# Reshaping a nanobody against a MoaB/Mog domain-containing protein

The target is a MoaB/Mog domain-containing protein from Gammaproteobacteria, and the binder is a nanobody.

Target sequence: MKIGALIIGDEILSGKRQDRHFAFLQSILADRGLELSWTIIVGDDAQQLERVIRFSMTSPDLVFSFGGIGATPDDRTRQTVALVKQVGIKPHPDAVREIEAQYGDSAYPNRILMGHLPEGSRIIPNPVNRVPGFSVDNHHFMPGFPEMAWPMVEWILDNNYQDLRDLSPRSERIITITKGRESDLLEIMNEIVDAFPNLLLSSLPHLGDVPYIELSLRGEDDDIEQAMTLMIAAIEKLGFEWSDHTAGNQ

Starting nanobody sequence: EVQLQASGGGFVQPGGSLRLSCAASGATLSTYALGWFRQAPGKEREFVSAIVLLGGETHYYADSVKGRFTISRDNSKNTVYLQMNSLRAEDTATYYCAWAIGTRSGGLYEYWGQGTQVTVSS

A model of the two together, with the target as the first chain:
């Protein structure tokens, strides 16, 4: 299952507010042995938001969406999801109850709009102000405020995706290759990817006065050791030099 | 600039009926919700009824008025109504309308009328 993030808001694109959700998601997913596969930042424009939500919801991906679920006209996420899913918007009994409990009479006339959700939605409890987020399929829509959204992400992962955890140990080994070209290593890189489908190989060439290549293998320790042995043998056969730059072989 | 004019209040005996109106004037705007509130002397303002227009039309009523009051609207006149039947002495209050309206620049704004007096007494 791939995991994505939608970060919604004109204030993010303009730089009025710096996004903090990407780094948070990366961290909370890593704690569970998971990785973020993609992120899209989009503004509040209705047409652009529809394109992005339609793209996202045509996949089976697990998606965390931040922003656009407040009570203002710029909060278009609820309506856009309903449009993409071809369902109506209806009062959700649990969402209406939570908003009424939080605001009493001041829920009206406008705050109650936040309890009118795409038909078939499930709610996500908000521990800060009780105005819930909502879920449709594997898409989870939360407010843009970190103090609200981040506990809600943890709740979703712990309550709906407990079995998604990857408890396998993950390691990384990085080597530096000098006096060589990345193109000369493509064949051995392809052989390693084919022979070790559970490893992540990355190659990052560095330009400058003394060019070099950083080559990384990430995954299980035994696979890394075997694959790196093959890689180093190929490097030495070509007459290139290598070193263990962050030599974490202990 | 949006202005709300509430009208239709007056004196009525217990068991009687009144119909309140609230007309909105000003720039053309998108209405998301509209409603009625009331305040009796020495008490805090309380919710009476609302219409929410997001995803169609949903009507909300305070428990104290369910079955007796009916909220409705006329889009062509930018007017909301409150039909009040089976009135009781405890319905005596100043009644205020409120509209939640969006603008071209974004944002959702609450606008309040000045109120109309309803007095239920024999």
């Amino acid at each position: 299952m791939k995991i994505g993030a939608l970060i919604i808001g004109d204030e993010i694109l303009s730089g009025k507010r710096q996004d903090r959700h990407f780094a948070f998601l990366q961290s909370i997913l890593a704690d569970r042995g998971l990785e973020l596969s993609w992120t899209i930042i989009v503004g509040d424009d209705a047409q652009q938001l529809e394109r992005v939500i339609r793209f996202s919801m045509t996949s089976p991906d697990l998606v965390f969406s931040f922003g656009g679920i407040g009570a203002t006209p710029d909060d278009r996420t609820r309506q856009t999801v309903a449009l993409v899913k071809q369902v109506g918007i209806k009062p959700h009994p649990d969402a209406v109850r939570e908003i009424e409990a939080q605001y009493g009479d001041s829920a009206y006339p406008n705050r109650i709009l936040m309890g009118h959700l795409p038909e078939g939605s499930r709610i996500i409890p908000n521990p800060v102000n009780r105005v819930p987020g909502f879920s449709v399929d594997n898409h989870h829509f939360m407010p843009g405020f970190p103090e609200m959204a981040w506990p809600m992400v943890e709740w979703i992962l712990d309550n709906n995706y407990q079995d998604l955890r990857d408890l396998s140990p993950r390691s990384e080994r990085i080597i530096t290759i000098t006096k060589g070209r990345e193109s000369d290593l493509l064949e051995i890189m392809n052989e390693i990817v084919d022979a070790f489908p559970n490893l992540l190989l990355s190659s990052l060439p560095h330009l400058g006065d003394v060019p070099y290549i950083e080559l990384s293998l990430r995954g299980e320790d035994d696979d890394i050791e075997q694959a790196m042995t093959l890689m180093i043998a190929a490097i030495e056969k070509l007459g290139f030099e290598w070193s263990d730059h962050t030599a974490g072989n202990q | 600039e949006v202005q709300l004019q509430a009208s239709g209040g007056g004196f009525v005996q217990p068991g009687g009926s009144l119909r309140l109106s609230c007309a909105a004037s000003g720039a053309t705007l998108s209405t998301y919700a509209l409603g009625w509130f009331r305040q009796a002397p020495g008490k805090e303002r309380e919710f009476v009824s609302a219409i929410v227009l997001l995803g169609g039309e949903t009507h909300y009523y305070a428990d104290s008025v369910k079955g007796r009051f009916t909220i409705s609207r006329d889009n062509s006149k930018n007017t909301v109504y409150l039909q009040m039947n089976s009135l009781r002495a405890e319905d005596t209050a100043t009644y205020y309308c409120a509209w939640a309206i969006g603008t071209r620049s974004g944002g959702l704004y609450e606008y309040w009328g000045q109120g109309t007096q309803v007095t239920v007494s024999s």

Residues are numbered sequentially along each chain as shown, not by an antibody scheme. Every structure and every outcome described here is computed; none has been measured.

## Y32->W, L108->I and E110->W

This variant changes one CDR1 residue, Y32, and two CDR3 residues, L108 and E110. It is predicted to bind far worse than the starting design, which stays the current lead. In that lead, the binder's Y32 rests against target P73 and L113, L108 against target T72 and P73, and E110 against target P109 and N110. With the substitutions, the model finds no trustworthy placement, so no new contacts can be read. Tryptophan is much bulkier than glutamate and loses its charge, which may suit the surface around P109 poorly, but the three changes cannot be separated.

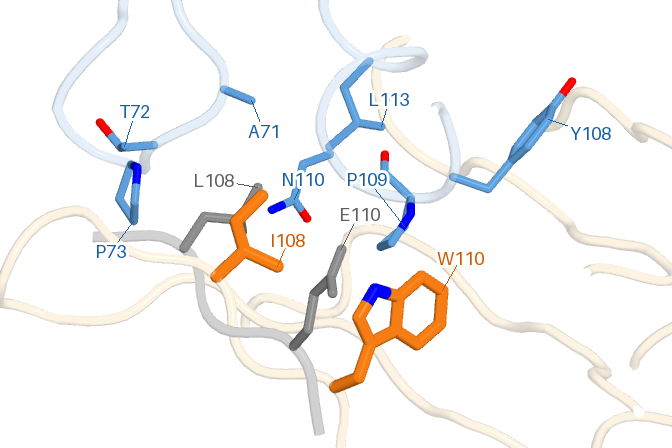
Close-up of L108->I and E110->W near target residues T72, P73, P109 and N110, with the old side chains in gray, the new ones in orange and the target in blue. Here and below, any dashes link polar atoms that lie close in one sampled model; a bond that most other predictions lack is treated as absent in the text.

## L54->I, G55->T and E110->Q

Two neighbors in CDR2 change along with E110 in CDR3, and predicted affinity falls sharply. The starting design is still the current lead. There, the binder's L54 nestles among target Q79, I89, L113 and H116, and its backbone hydrogen-bonds to H116. G55 only grazes target I89, while E110 lies against P109 and N110. None of this can be traced in the variant, whose placement is unreliable. Isoleucine is as greasy as leucine and glutamine is close in size to glutamate, so the old contacts do not explain so large a drop.

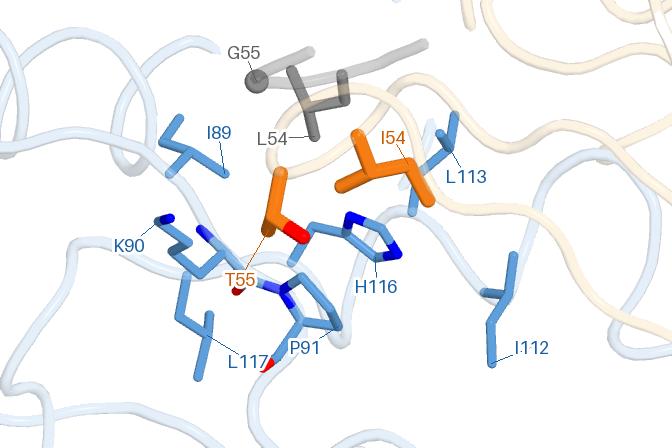
Close-up of L54->I and G55->T near target residues I89, L113 and H116, with the variant laid onto the earlier design's pose.

## V52->Y and T58->G

Both substitutions fall in CDR2, and together they are expected to hurt binding badly; the lead does not change. The binder's V52 sits on target L113 and H116, and T58 also touches H116. One change swaps a compact greasy side chain for a large aromatic one, while the other removes a side chain altogether. No dependable pose emerges. A likely reading is that the sizes no longer match this patch, though the pair does not show which change matters more.

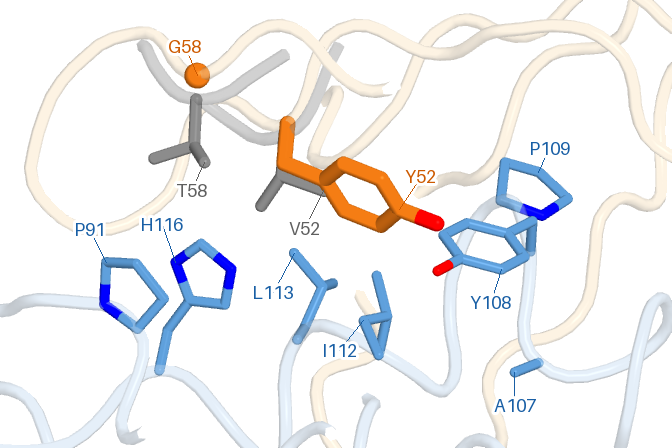
Close-up of V52->Y and T58->G near target residues P91, L113 and H116, with the variant laid onto the earlier design's pose.

## L34->F and L54->G

Here L34 in CDR1 and L54 in CDR2 change, and the variant comes out far behind in the prediction. The starting design carries on as the current lead. The binder's L34 makes only marginal contact with target P109, whereas L54 reaches Q79, I89, L113 and H116. Glycine has no side chain to offer those four target residues, and losing that greasy contact probably contributes to the collapse of the modelled pose. L34->F came along too, so its share is unknown.

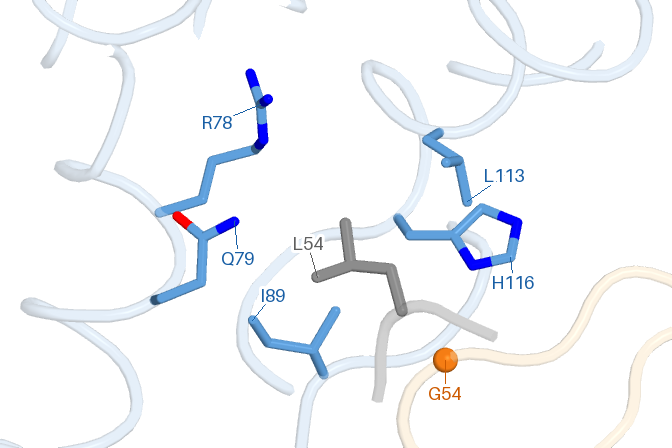
Close-up of L54->G near target residues R78, Q79, I89, L113 and H116.

## L34->G, G55->I and T103->I

This variant touches all three CDRs, at positions 34, 55 and 103, and it is predicted to bind far worse. Nothing is carried forward. The surprise is how little these binder residues do in the lead: L34 and G55 have only slight contact with target P109 and I89 respectively, and T103 has no lasting contact at all. Even so, the model cannot place the variant with confidence. The contacts do not account for the result; such positions might matter for the shape of the loops rather than for touching the target.

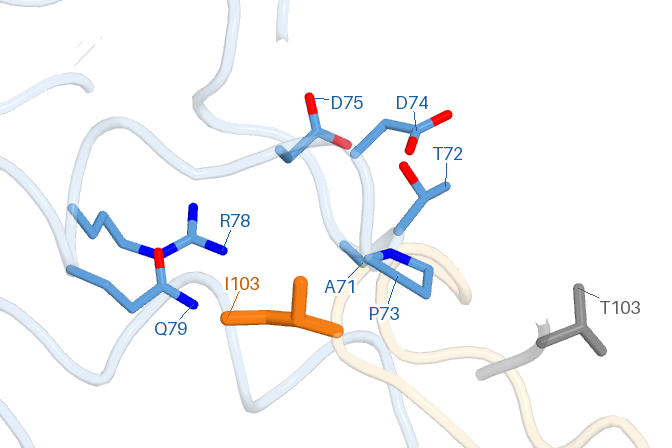
Close-up of T103->I near target residues T72, P73, D74 and D75, with the variant laid onto the earlier design's pose.

## L54->F, G55->N and G102->S

Two CDR2 positions and G102 in CDR3 change, and predicted affinity drops by a large margin, leaving the starting design in the lead. L54 is the binder residue set among target Q79, I89, L113 and H116; G55 brushes I89, and G102 brushes P73. The new side chains have no reliable placement. Phenylalanine keeps position 54 greasy while making it larger, so it is not an obvious culprit. The contacts leave open which of the three substitutions does the damage.

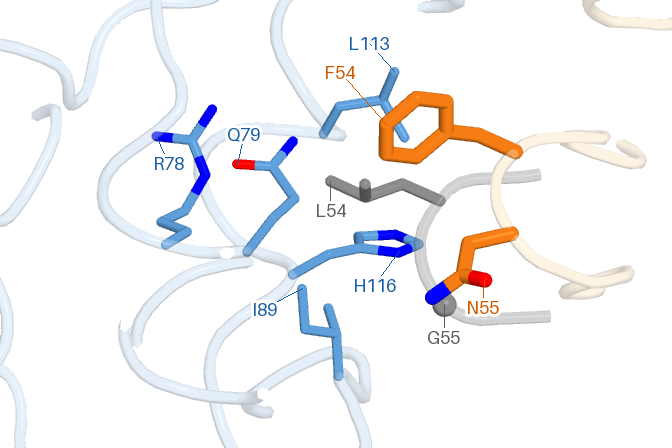
Close-up of L54->F and G55->N near target residues Q79, I89, L113 and H116.

## T58->I, A100->I and G106->P

With T58 in CDR2 and A100 and G106 in CDR3 replaced, the variant is predicted to bind worse, though the setback is smaller than a collapse. The starting design remains the current lead. This time the pose can be read. The binder's I58 keeps T58's contact with target H116 and adds P91; I100 keeps P109 and adds N110; P106 gains a backbone hydrogen bond to R76. Elsewhere, binder Y32 loses L113, L54 loses H116, and E46 comes near D105, another negative charge. The local gains may be outweighed by these losses, a reminder that more contact at the edited residues need not help.

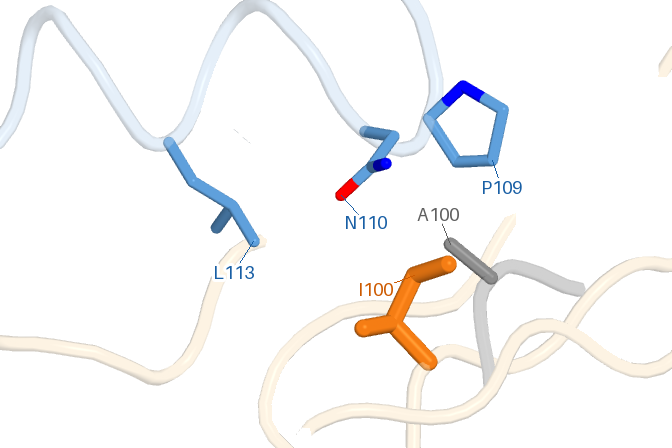
Close-up of A100->I near target residues P109, N110 and L113.

## Y32->T and E110->Q

One CDR1 and one CDR3 substitution are paired here, and the variant falls far behind in the prediction. The lead stays put. The binder's Y32 lies against target P73 and L113, and E110 against P109 and N110. Threonine is much smaller than tyrosine and has no aromatic ring, so it probably covers those greasy target residues less well. Glutamine nearly preserves glutamate's size but drops its charge. The pose is too uncertain to show what either new residue does.

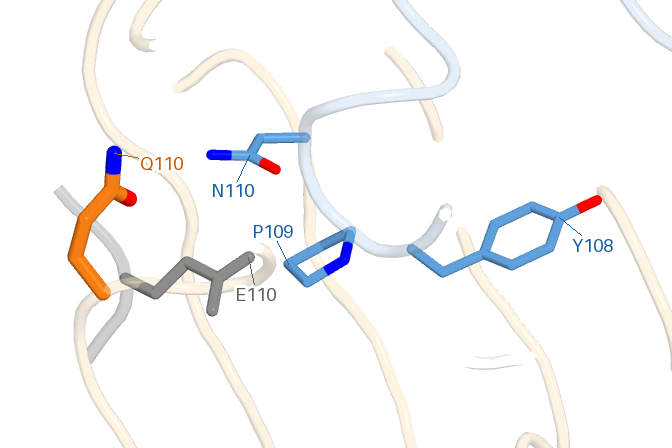
Close-up of E110->Q near target residues Y108, P109 and N110, with the variant laid onto the earlier design's pose.

## G102->D and L108->G

Both changes are in CDR3, and they are expected to weaken binding greatly. The starting design is kept. Its G102 makes only faint contact with target P73, while L108 sits against T72 and P73. Glycine at 108 takes away the whole side chain that made this contact, a plausible part of the loss. Aspartate at 102 adds a negative charge, but with no dependable pose its effect cannot be isolated.

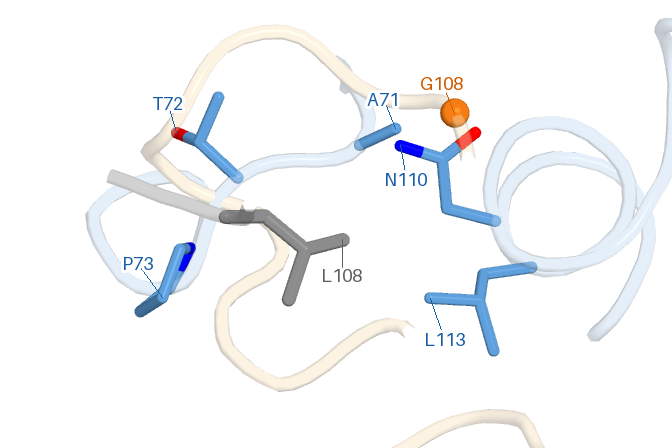
Close-up of L108->G near target residues T72, P73 and N110, with the variant laid onto the earlier design's pose.

## L54->F, A98->M and G106->E

F54 in CDR2 returns, now beside two CDR3 substitutions, and predicted affinity rises. This variant becomes the current lead. The binder's F54 still packs among target Q79, I89, L113 and H116, although the backbone hydrogen bond to H116 is gone. M98 rests firmly on target P109, which A98 only grazed. E106 finds no steady partner. There are costs too: binder F37 lets go of P109, and E46 comes near the like-charged D105. Larger greasy side chains at 54 and 98 may explain the gain, but the three changes arrive together.

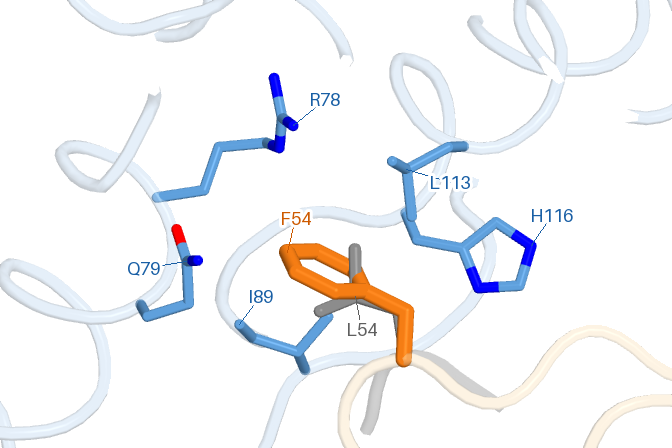
Close-up of L54->F near target residues R78, Q79, I89, L113 and H116.

## A33->N and G102->T

Built on that lead, this variant alters one residue in CDR1 and one in CDR3, and it comes out ahead in the prediction. Both substitutions are carried forward. The binder's A33 barely met target P109; N33 packs on it and hydrogen-bonds to N110. G102 had only brushed P73, whereas T102 packs on A71 and T72 and also hydrogen-bonds to N110. Binder A50 and V52 gain packing as well, E46 no longer crowds D105, and E110 gives up P109. Two small polar side chains meeting the polar N110 offer a reasonable explanation, though the variant does not separate them.

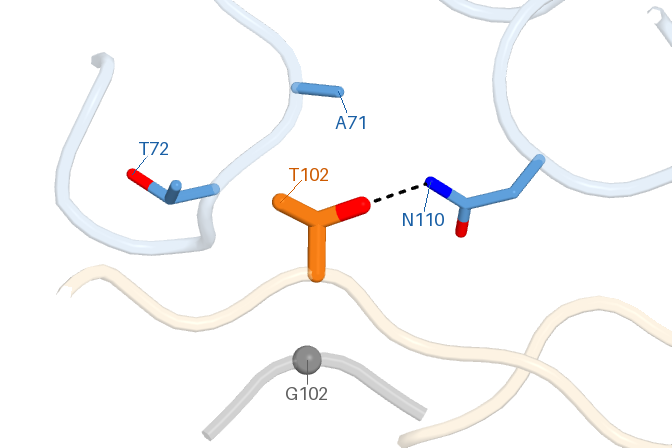
Close-up of G102->T near target residues A71, T72 and N110, with the old binder laid onto the new pose.

## R104->E, E106->G and L108->Q

Three CDR3 residues change, one of them reversing charge, and the variant is predicted to bind better. It takes over as the current lead. The binder's R104 had packed on target T72 and D74, with a salt bridge to D74. E104 gives that up and instead packs on G67, I69, G70, P143 and F145, its side chain hydrogen-bonding to the backbone of G68, I69 and G144. Its charge does sit near the like-charged D75. G106 makes a backbone hydrogen bond to R111, and Q108 moves from N110 to R111. The new hydrogen bonds of E104 probably more than repay the lost salt bridge, but credit belongs to the set.

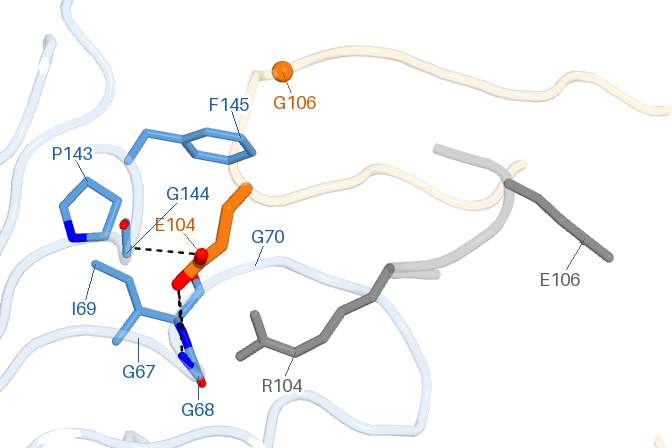
Close-up of R104->E and E106->G near target residues G68, I69, G70, G144 and F145, with the old binder laid onto the new pose.

## A50->V, V52->A and T102->V

Two CDR2 residues and T102 in CDR3 change by small steps in size, yet predicted affinity falls heavily. The lead is unchanged. Binder V50 keeps target P109 but loses Y108; A52 keeps L113 but loses H116. V102 still packs on N110, R111 and M114, and keeps a backbone hydrogen bond with A71, but not those to T72 and N110. Binder N33 also loses its hydrogen bond to N110, and F47 its contacts with D105. Valine's side chain cannot hydrogen-bond as threonine's can, which probably accounts for part of the fall.

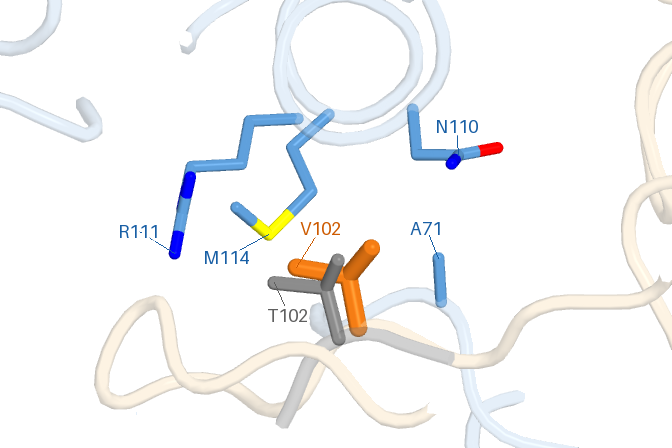
Close-up of T102->V near target residues A71, N110, R111 and M114.

## A100->T, E104->G and Q108->E

All three substitutions are in CDR3, and the variant is predicted to bind far worse, so none is kept. The binder's E104 had gripped the target loops around G68, I69 and G144; G104 merely skims T72, P73 and D74. T100 packs on P109 but loses A100's backbone hydrogen bond to N110. E108 trades its contact with R111 for a hydrogen bond to N110. Glycine cannot replace the side-chain hydrogen bonds of glutamate, which is the likeliest reason here, though the other two changes may add to the loss.

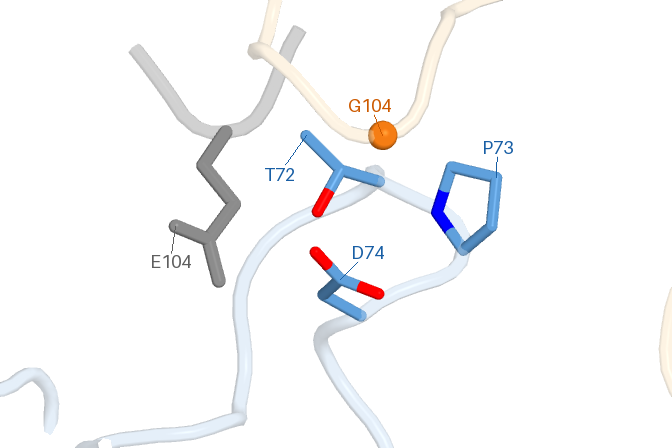
Close-up of E104->G near target residues T72, P73 and D74, with the old binder laid onto the new pose.

## Y32->F, N33->Y and G106->Q

With two neighbors in CDR1 and G106 in CDR3 replaced, the variant comes out behind in the prediction, by a plain rather than a large margin. The current lead holds. Binder F32 now packs on target L113, which Y32 no longer did in the lead, and Y33 packs on Y108 and P109. But N33's hydrogen bond to N110 and G106's backbone bond to R111 are lost, and Q106 rests on P73 instead. The whole binder shifts, A50 and V52 lose packing, and E46 nears D105 again. The bulk of tyrosine at 33 may help push the binder out of place.

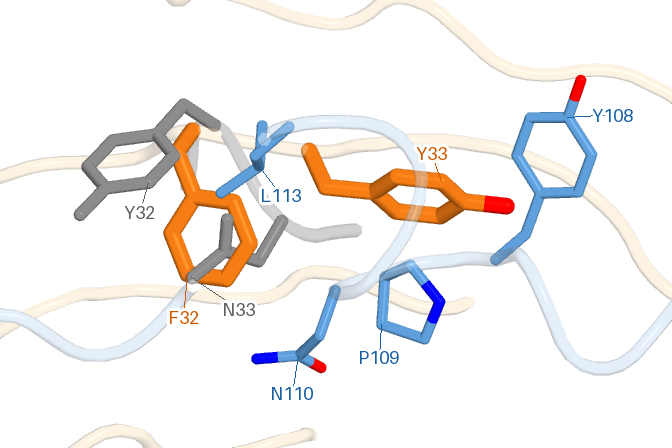
Close-up of Y32->F and N33->Y near target residues Y108, P109, N110 and L113.

## N33->R, G35->M and E104->D

Two CDR1 residues and E104 in CDR3 change, and the variant is expected to bind far worse. The lead is retained. In it, the binder's N33 hydrogen-bonds to target N110, G35 scarcely meets P109, and E104 holds the loops at G67 to G70 and P143 to F145. The new pose is not dependable. Aspartate keeps the negative charge but is shorter than glutamate, so it may not reach the same partners; arginine and methionine are both much larger than what they replace. Any of the three could be responsible.

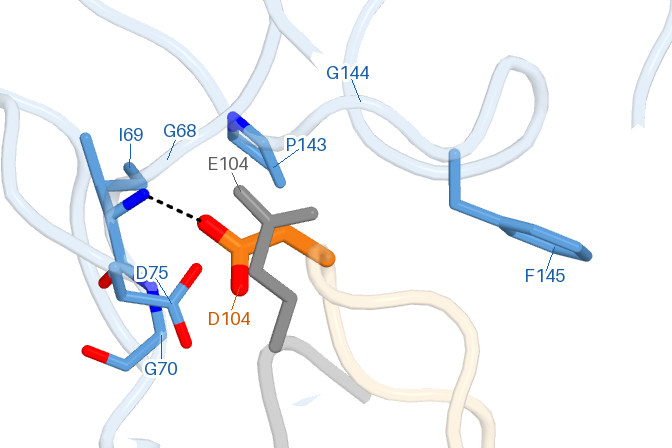
Close-up of E104->D near target residues G68, I69, G70, G144 and F145.

## The best design

The overall best is the variant that brought in E104, G106 and Q108. Relative to the start, it carries A33->N, L54->F, A98->M, G102->T, R104->E and L108->Q, with position 106 back to glycine. It is predicted to bind far better than the starting design, and its modelled interface is confident.

Final nanobody sequence: EVQLQASGGGFVQPGGSLRLSCAASGATLSTYNLGWFRQAPGKEREFVSAIVLFGGETHYYADSVKGRFTISRDNSKNTVYLQMNSLRAEDTATYYCMWAITTESGGQYEYWGQGTQVTVSS

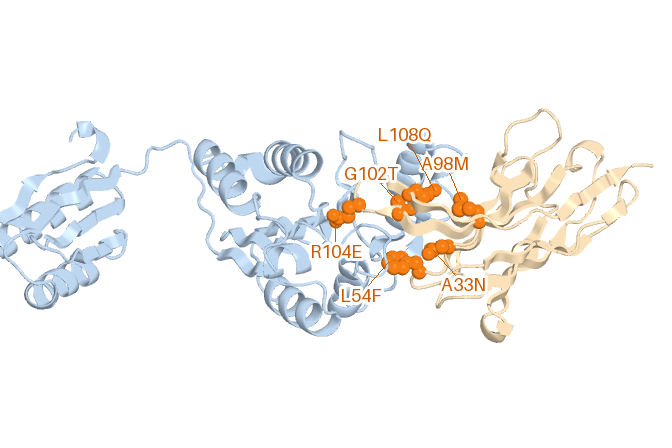
The whole final complex, with the target in pale blue, the binder in pale orange and the side chains that differ from the start shown as orange spheres.

## What this target wants from a binder

The predictions favor a greasy CDR2 set against target I89, L113 and H116. A large hydrophobic side chain suits position 54: phenylalanine is in the best design, although it also appears in a losing combination. Valine at 52 is worth keeping, since both a larger and a smaller replacement came with losses.

Around target N110, they favor small polar side chains: asparagine at 33 and threonine at 102. Bulky residues at 33, and serine, aspartate or valine at 102, all appeared in losing variants, always with other changes.

At 104, they favor glutamate, long enough to hydrogen-bond to the backbone of the loops at G68, I69 and G144. Glycine and aspartate there both came with large predicted losses. Alanine at 100 and glycine at 106 contribute backbone hydrogen bonds in the best design, and most replacements fared poorly; glutamate at 106 was tolerated for a time.

What to avoid, on this evidence, is trading a well-placed side chain for glycine, adding bulk where the fit is close, or judging a substitution by its own contacts alone. Because the changes came in groups, these are leanings rather than rules for single residues.